# Side-chain replacements in a nanobody against ribosomal protein L7Ae

The site on the large-subunit ribosomal protein L7Ae from Eubacteriales posed a mixed chemical problem. Helices flanked a strand, and hydrophobic side chains lay beside charged ones and exposed backbone. A binder had to cover the nonpolar surface without leaving buried polar groups unpaired. All structures and changes in binding described here were predicted, and none was measured.

Target sequence: MSENRIYSFIGLARKAGKVAAGDCAVESAIKRGKAACVILSEDASPNTEKKYLGICGAKGIPIIRFGARQRLGEILGKEMYSVIAVTDMGFASRIEEMIQDESNHDKLR

Starting nanobody (VHH): QVQLVESGGGLVQVGGSLRLSCVVSGSFFLPKSMGWYRQAPGKRREMVADITIGGSTNYAGSVKGRFTISRDNAKKTSYLQMNNVKPEDTGVYYCRLTSLNSYWGQGTQVTVSS

Here is the predicted structure of the unmutated complex.
Amino acid sequence: MSENRIYSFIGLARKAGKVAAGDCAVESAIKRGKAACVILSEDASPNTEKKYLGICGAKGIPIIRFGARQRLGEILGKEMYSVIAVTDMGFASRIEEMIQDESNHDKLR
Amino acid sequence: QVQLVESGGGLVQVGGSLRLSCVVSGSFFLPKSMGWYRQAPGKRREMVADITIGGSTNYAGSVKGRFTISRDNAKKTSYLQMNNVKPEDTGVYYCRLTSLNSYWGQGTQVTVSS
Repeated sequence: MSENRIYSFIGLARKAGKVAAGDCAVESAIKRGKAACVILSEDASPNTEKKYLGICGAKGIPIIRFGARQRLGEILGKEMYSVIAVTDMGFASRIEEMIQDESNHDKLR
Repeated sequence: QVQLVESGGGLVQVGGSLRLSCVVSGSFFLPKSMGWYRQAPGKRREMVADITIGGSTNYAGSVKGRFTISRDNAKKTSYLQMNNVKPEDTGVYYCRLTSLNSYWGQGTQVTVSS
């Protein structure tokens, strides 16, 4: 399934030290100018959405929706994560491509 | 796959108005910028208008004062309001989304007739 491939690649990015996971770590990465993009889980609360829309809008950081809090937690070593930041442009660009390349074509492969 | 769906194209009389919309499907919540390009027959595709995540706009000189770009981040939509249209505005209008990668719509035809 294409979602599992995306989760696995996010896990690879984490092992490479290129993921900040959770509210505190993501805010810190944004403040330090390290966040290439923010990934917001599909089941993030409206308050979380509003917060990161504001922060990322002010800083010019794109936000992509992907995944479930529990699955992100499993891959990244905690129970749940609603928000992560990818701190490397190469990993971020590839993750965006993989998420956005979910199509009938990908599903048939 | 990202889909950028343009709508609102068609036939419009010189001096008239037309509003184009582009809806982004897929997993984008806050794309970095959204824009509109156009291509007349036999010409290169050219930028018409662009709007950043923070709302800053940029326009081609040929459309300044006549066209207005806007975006609704909640609806993942950009709009191009085309006022006082001229024959030279005829062409295929393409929505573009720029994030970490670039994405293009299939285009919508705008034809300005007298």

Residues were numbered sequentially along each chain, without an antibody numbering scheme. In the starting model, the binder's CDR1 ran along the target strand at I63 and R65, its CDR3 met the target helix carrying S93 and E96, and its CDR2 touched the target's G57 and G60. Every replacement was made in the binder, and each trial was compared with the parent, the best design up to that point.

## Trial 1: S99Y

The binder's S99, in CDR3, formed a hydrogen bond with the target's E96. Replacing it with tyrosine was predicted to impair binding, and the starting design remained the parent. Y99 lay against the target's P62 and I64 instead, while the binder's L100 lost contact with the target's C37 and P62. The ring probably displaced its neighbor as well as sacrificing the hydrogen bond.

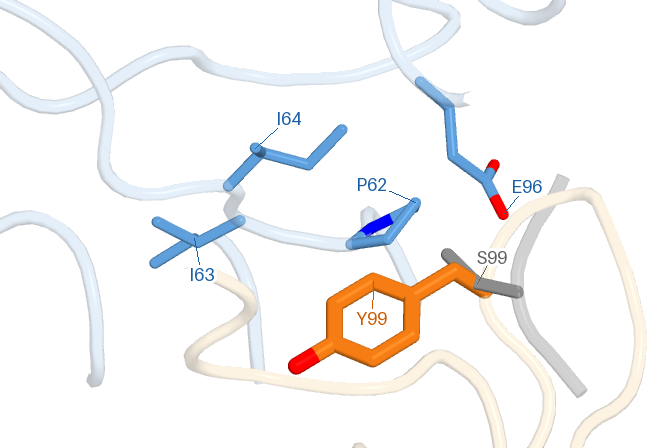
S99Y is shown near the target's P62, I64 and E96, with the old side chain gray, the new one orange and target residues blue. Here and below, any dashes link polar atoms that lie close in one sampled model; a bond that most other predictions lack is treated as absent in the text.

## Trial 2: S33I/L100V

S33 in CDR1 had no consistent contact with the target. L100 in CDR3 sat among the target's C37, P62, M89, A92, S93 and E96. The double replacement was predicted to bind better and became the parent.

I33 also stayed off the target. V100 gave up P62 and M89 but kept the rest, including a backbone hydrogen bond to E96. The binder's N101 gained packing against the target's S93, and its Q1 gained a backbone hydrogen bond to the target's N104. A shorter side chain may have let CDR3 settle closer, but this trial could not separate the two replacements.

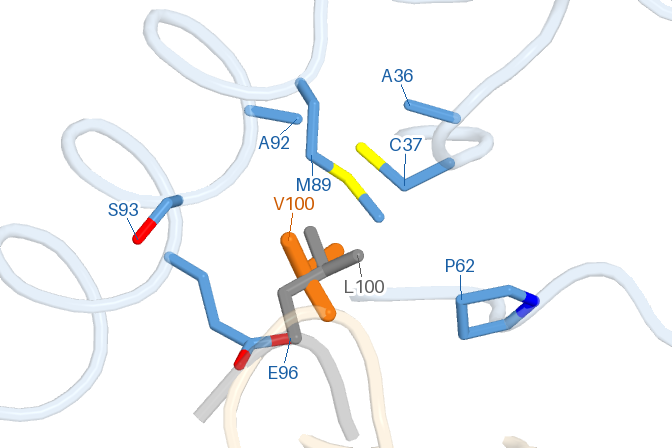
L100V is shown among the target's C37, P62, M89, A92, S93 and E96.

## Trial 3: V100H/Y103K

In CDR3, V100 occupied the pocket by the target's C37 and A92, while Y103 touched and hydrogen-bonded to the target's E96. The variant was far inferior by the score and was dropped. No reliable binding geometry emerged, so its contacts could not be read. A polar imidazole might have suited the pocket poorly, and lysine lacked tyrosine's flat surface, but neither could be singled out.

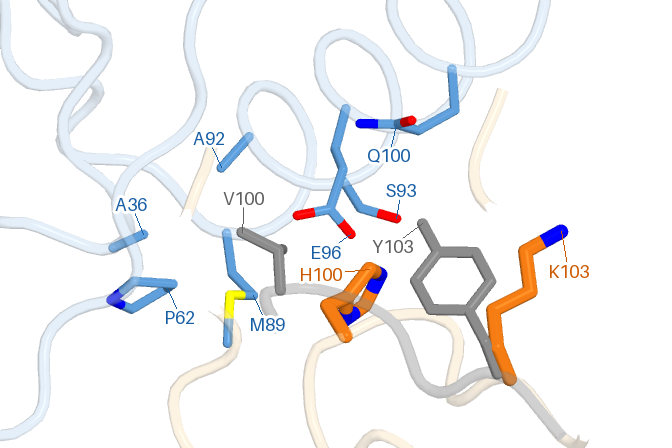
V100H/Y103K is laid onto the parent's pose, near the target's M89, A92, S93, E96 and Q100.

## Trial 4: V100G

Glycine removed the side chain that had met the target's C37, A92, S93 and E96. Binding was predicted to be much worse, and valine stayed. G100 only grazed E96, and the binder's N101 lost packing and a hydrogen bond at the target's S93. An empty pocket and a more flexible loop were the likely costs.

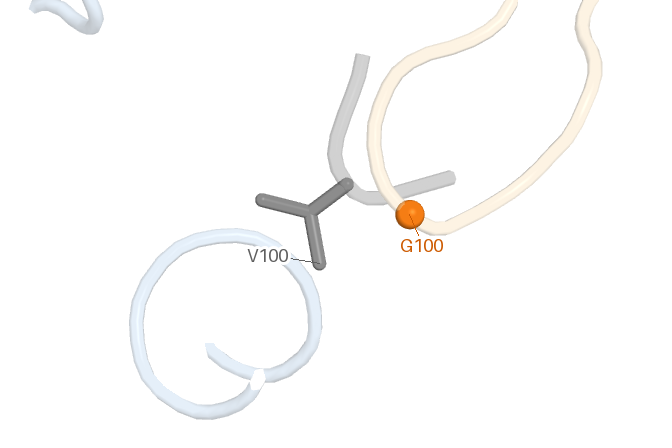
V100G is shown with the parent laid onto the variant's pose and no target residue drawn.

## Trial 5: V100L

This replacement restored leucine to the pocket at the target's C37 and A92, with the binder's I33 still in place. It was expected to hurt, so the parent stood. L100 reached the target's P62 again, but the binder's Q1 lost its bond to the target's N104, and N101 lost its packing against the target's S93. Valine therefore appeared to have contributed in trial 2, perhaps by seating the neighboring residues better in this background.

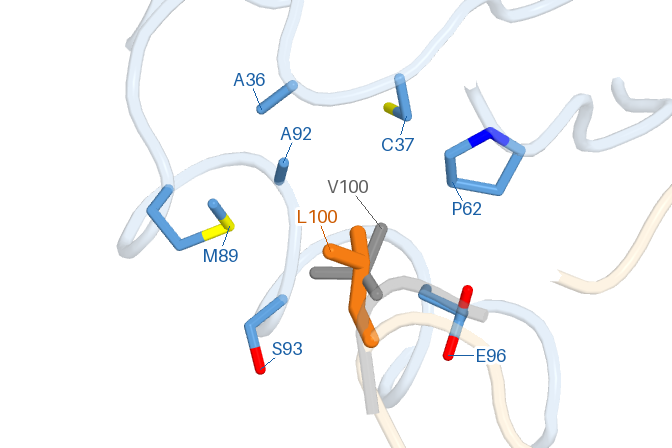
V100L is shown beside the target's C37, P62, A92, S93 and E96.

## Trial 6: S27D/F28Y

In CDR1, S27 paired backbone to backbone with the target's R65, and F28 rested against the target's E96 and Q100. The variant was predicted to bind worse and was set aside. D27 merely brushed the target's I99 and S103. Y28 moved over to the target's L53 and R65 and took over the backbone pairing. This suggested that the loop had slipped along the strand, though either replacement could have caused it.

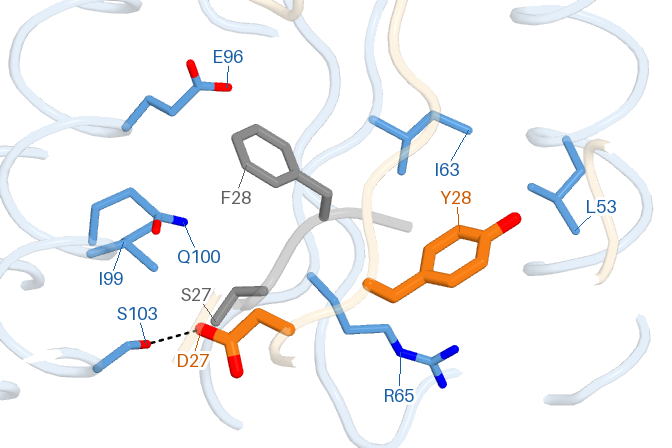
S27D/F28Y is shown with the target's L53, R65, E96, I99, Q100 and S103.

## Trial 7: F29Y/N101R

F29 in CDR1 touched the target's L53, I63 and R65 and paired with the I63 backbone. N101 in CDR3 hydrogen-bonded to the target's S93 and E96. Predicted binding was essentially unchanged, and the parent was kept.

Y29 preserved the old contacts and added the target's L40. R101 kept a hydrogen bond to S93 and the backbone bond to E96, lost the other hydrogen bonds, and reached the target's E97. Both replacements may have been tolerated, or their effects may have canceled.

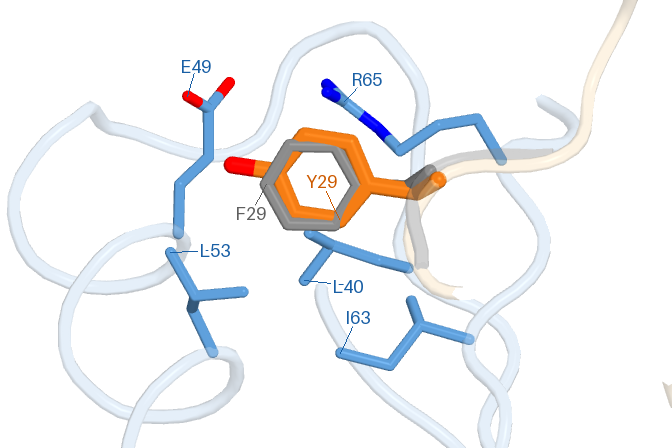
F29Y is shown among the target's L40, E49, L53, I63 and R65.

## Trial 8: V100W

Tryptophan replaced the valine that touched the target's C37, A92, S93 and E96. It was predicted to impair binding severely and was not kept. W100 reached the target's A36 and M89 but lost C37 and the backbone bond to E96, and the binder's N101 lost a hydrogen bond to S93. The indole was probably too bulky to let the loop sit against the helix.

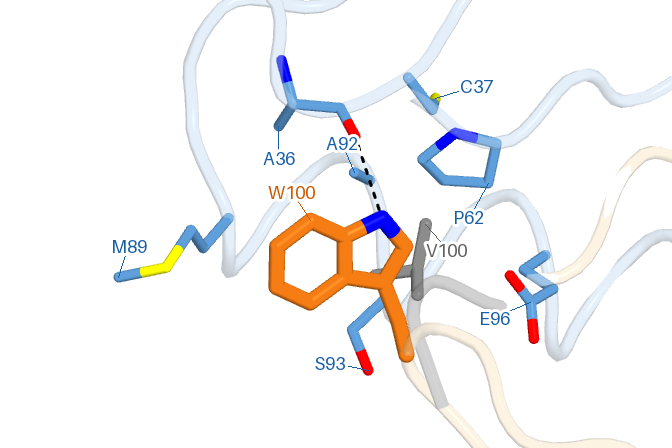
V100W is shown with the target's A36, C37, M89, A92, S93 and E96.

## Trial 9: F28L

The ring of F28 in CDR1 lay against the target's E96 and Q100. Leucine was about equal by the score, and the parent did not change. L28 touched the same residues, which suggested that covering their methylene groups took nonpolar bulk but no aromatic ring.

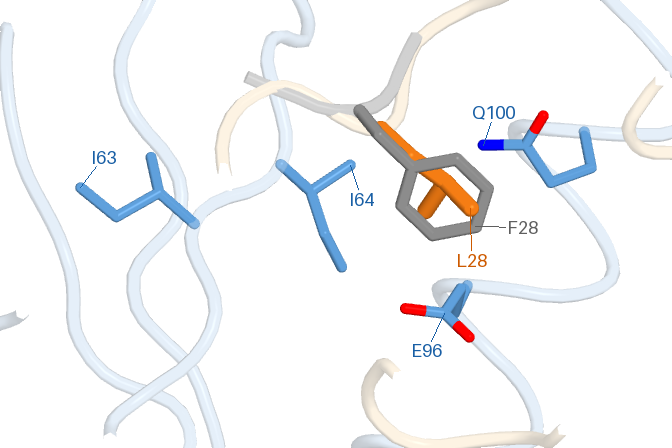
F28L is shown near the target's I63, I64, E96 and Q100.

## Trial 10: K32G/V100L

K32 in CDR1 leaned on the target's P62, and V100 held the CDR3 pocket by the target's C37. Together the replacements were expected to hurt greatly, and neither was carried forward.

The binder moved on the target. G32 made no lasting contact, L100 missed C37, and the binder's L30 lost its backbone pairing with the target's I63. V100L alone had cost less in trial 5, so glycine probably added to the damage by loosening CDR1.

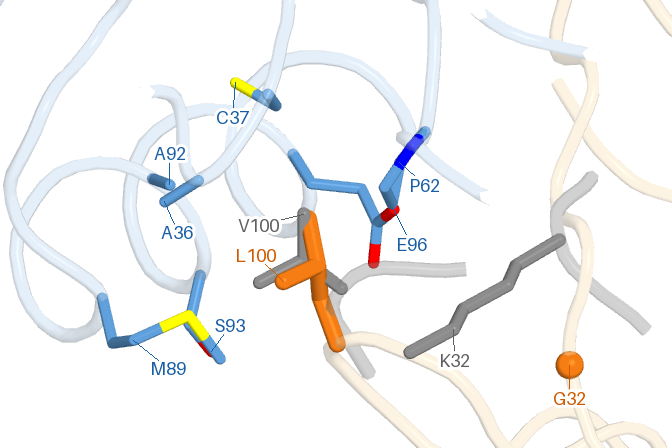
K32G/V100L is shown with the target's C37, P62, M89, A92, S93 and E96.

## Trial 11: K32R

Arginine replaced the CDR1 lysine that touched the target's P62. No appreciable change in binding was predicted, and lysine was retained. R32 made the same contact, plausibly because both residues offer a long aliphatic stem with a charged tip that can remain in water.

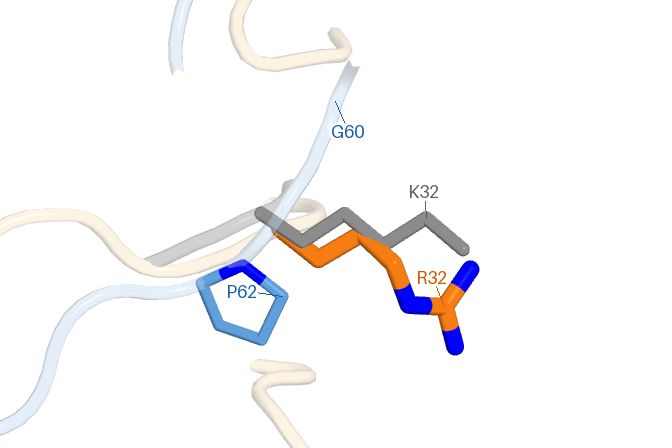
K32R is shown beside the target's G60 and P62.

## Trial 12: L30V/N101D

L30 in CDR1 touched the target's L53 and I63 and paired with the I63 backbone. N101 supplied CDR3 hydrogen bonds to the target's S93 and E96. The variant was predicted to bind far worse and was discarded.

It could not be placed on the target with confidence. Aspartate would have lost the amide donor and brought negative charge next to E96, while valine would have shortened the reach toward L53. Either or both might have been responsible.

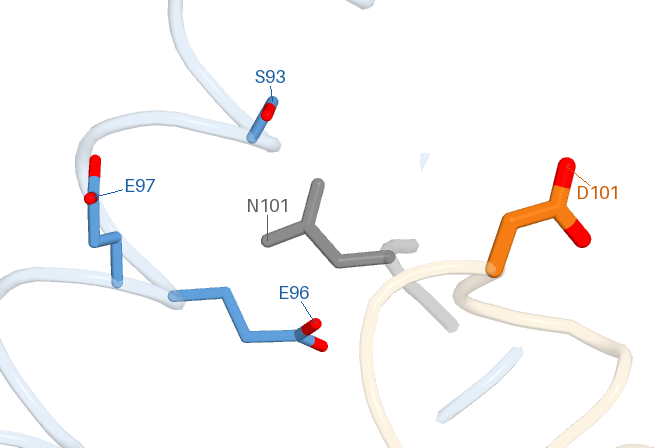
N101D is laid onto the parent's pose, beside the target's S93, E96 and E97.

## Trial 13: N101Y

Here the CDR3 asparagine bonded to the target's S93 and E96 was replaced alone. The tyrosine variant was markedly inferior by the score, leaving the parent in place. The binder repositioned, with Y101 touching only the target's Q100, and the binder's V100 lost the target's C37 and A92. A rigid ring apparently could not keep the helix hydrogen bonds that flexible arginine had partly preserved.

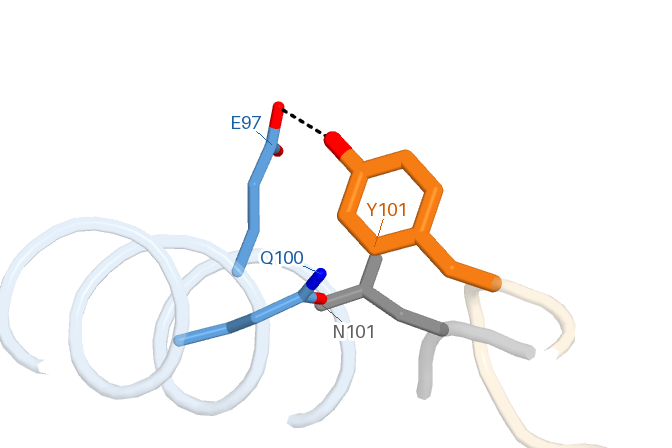
N101Y is shown near the target's E97 and Q100, with the parent laid onto the variant's pose.

## Trial 14: F29I

F29 in CDR1 covered the target's L53, I63 and R65, with its backbone paired to I63. Isoleucine was predicted to improve binding, and this variant became the parent.

I29 kept those interactions and added the target's L40. The binder's F28 gained the target's I64, and its Y103 regained the target's Q100. Y29 had also reached L40 without a net gain, so that contact alone was an incomplete explanation. A compact, β-branched residue may have better suited the strand-like backbone.

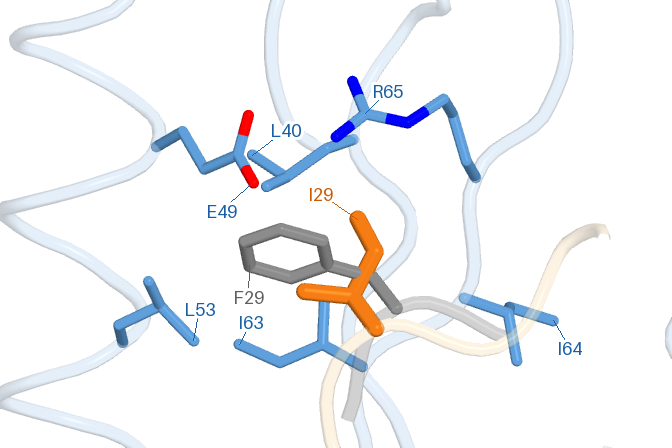
F29I is shown among the target's L40, E49, L53, I63, I64 and R65.

## Trial 15: V100L

In the I29 parent, the binder's V100 touched the target's C37, M89, A92, S93 and E96. This time leucine was expected to help, and it was carried forward in the new parent.

L100 kept these contacts and added a backbone hydrogen bond to S93, although the binder's N101 lost its packing there and its S27 lost a hydrogen bond to the target's Q100. The parent differed from that of trial 5 only at position 29. The reversal suggested that the seating of CDR1 influenced which side chain best fitted the CDR3 pocket.

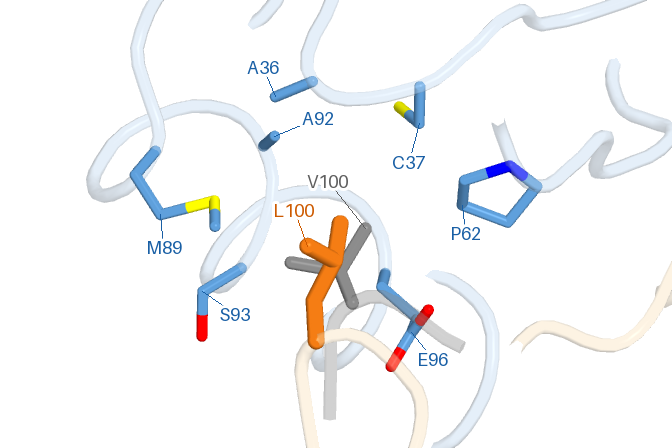
V100L is shown within reach of the target's C37, M89, A92, S93 and E96.

## Trial 16: L30I

L30 in CDR1 now lay against the target's L53, C56 and I63. Its isomer was predicted to bind much worse, and leucine stayed. I30 preserved the backbone pairing with I63 but lost C56, and the binder's I29 lost the target's E49. Branching closer to the backbone probably fitted this hollow poorly, although the contact changes were modest for so large a drop.

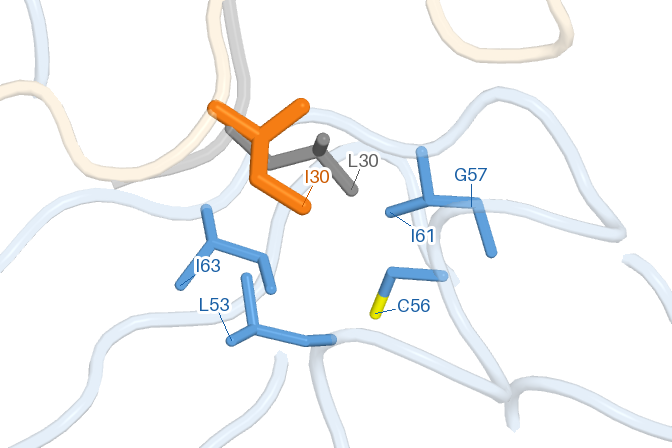
L30I is shown with the target's L53, C56, G57, I61 and I63.

## Trial 17: F28N

F28 in CDR1 spanned the target's I64 and E96. Asparagine was expected to hurt badly and was not adopted. The prediction yielded no dependable arrangement of the complex. Since leucine had been tolerated in an earlier parent, the likely problem was the loss of nonpolar cover between strand and helix.

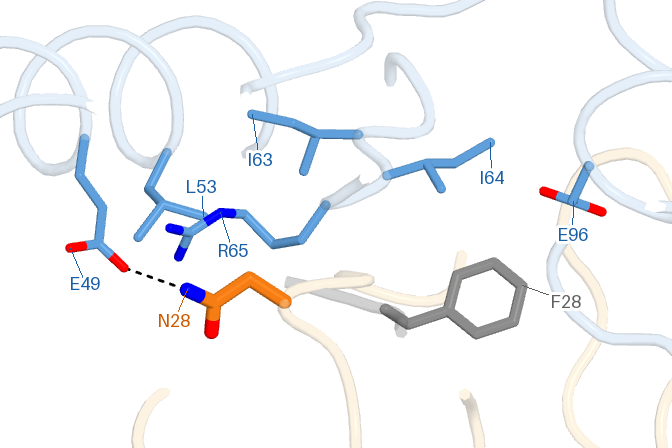
F28N is laid onto the parent's pose, near the target's I63, I64, R65 and E96.

## Trial 18: K32L

Leucine replaced the CDR1 lysine resting on the target's P62. The variant was far inferior by the score, and the parent was retained. L32 touched the target's G60 and I61 as well as P62, while the binder's I29 lost the target's E49. The contacts did not readily explain the size of the drop. A branched, uncharged side chain may have suited this loop less than lysine or arginine.

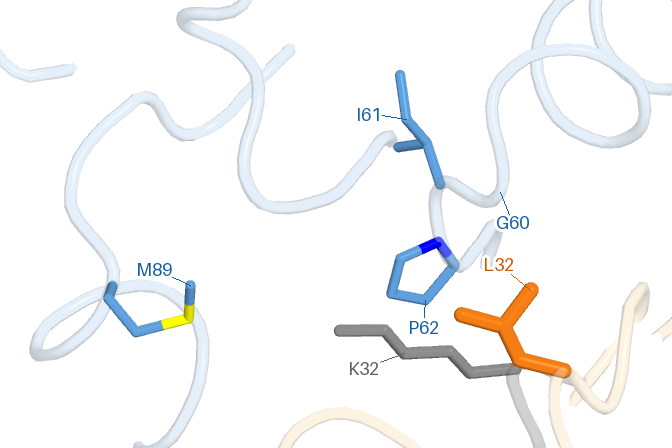
K32L is shown beside the target's G60, I61, P62 and M89.

## The final design and what the target favored

The best design overall came from trial 15. It carried F29I/S33I, with position 100 back at its original leucine. It was predicted to bind far better than the start, and its interface was modeled with confidence.

Final nanobody: QVQLVESGGGLVQVGGSLRLSCVVSGSFILPKIMGWYRQAPGKRREMVADITIGGSTNYAGSVKGRFTISRDNAKKTSYLQMNNVKPEDTGVYYCRLTSLNSYWGQGTQVTVSS

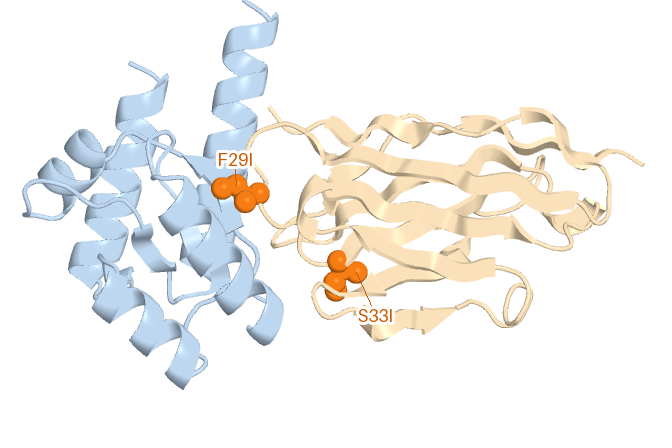
The final complex is shown with the target pale blue, the binder pale orange and the side chains that differ from the start as orange spheres.

Along the target's strand, the predictions favored backbone pairing from binder positions 27, 29 and 30 to the target's R65 and I63, surrounded by well-shaped hydrophobic side chains. That meant phenylalanine or leucine at 28, isoleucine at 29 and leucine at 30. A long, basic residue suited position 32, beside the target's P62. I33 was retained, but it had no direct contact to explain any benefit.

At the target's helix, the predictions favored a medium aliphatic side chain at binder position 100, with leucine preferred alongside I29 and valine alongside F29. The binder's S99, N101 and Y103 supplied hydrogen bonds to the target's E96, and N101 also engaged the target's S93.

The predictions disfavored glycine or tryptophan at binder position 100, tyrosine at 99 or 101, asparagine at 28, isoleucine at 30 and leucine at 32. Acidic replacements at 27 and 101 appeared only in unfavorable pairs, so the case against them was less certain. Across the site, side-chain shape and preserved hydrogen bonds appeared to matter more than reaching additional target residues.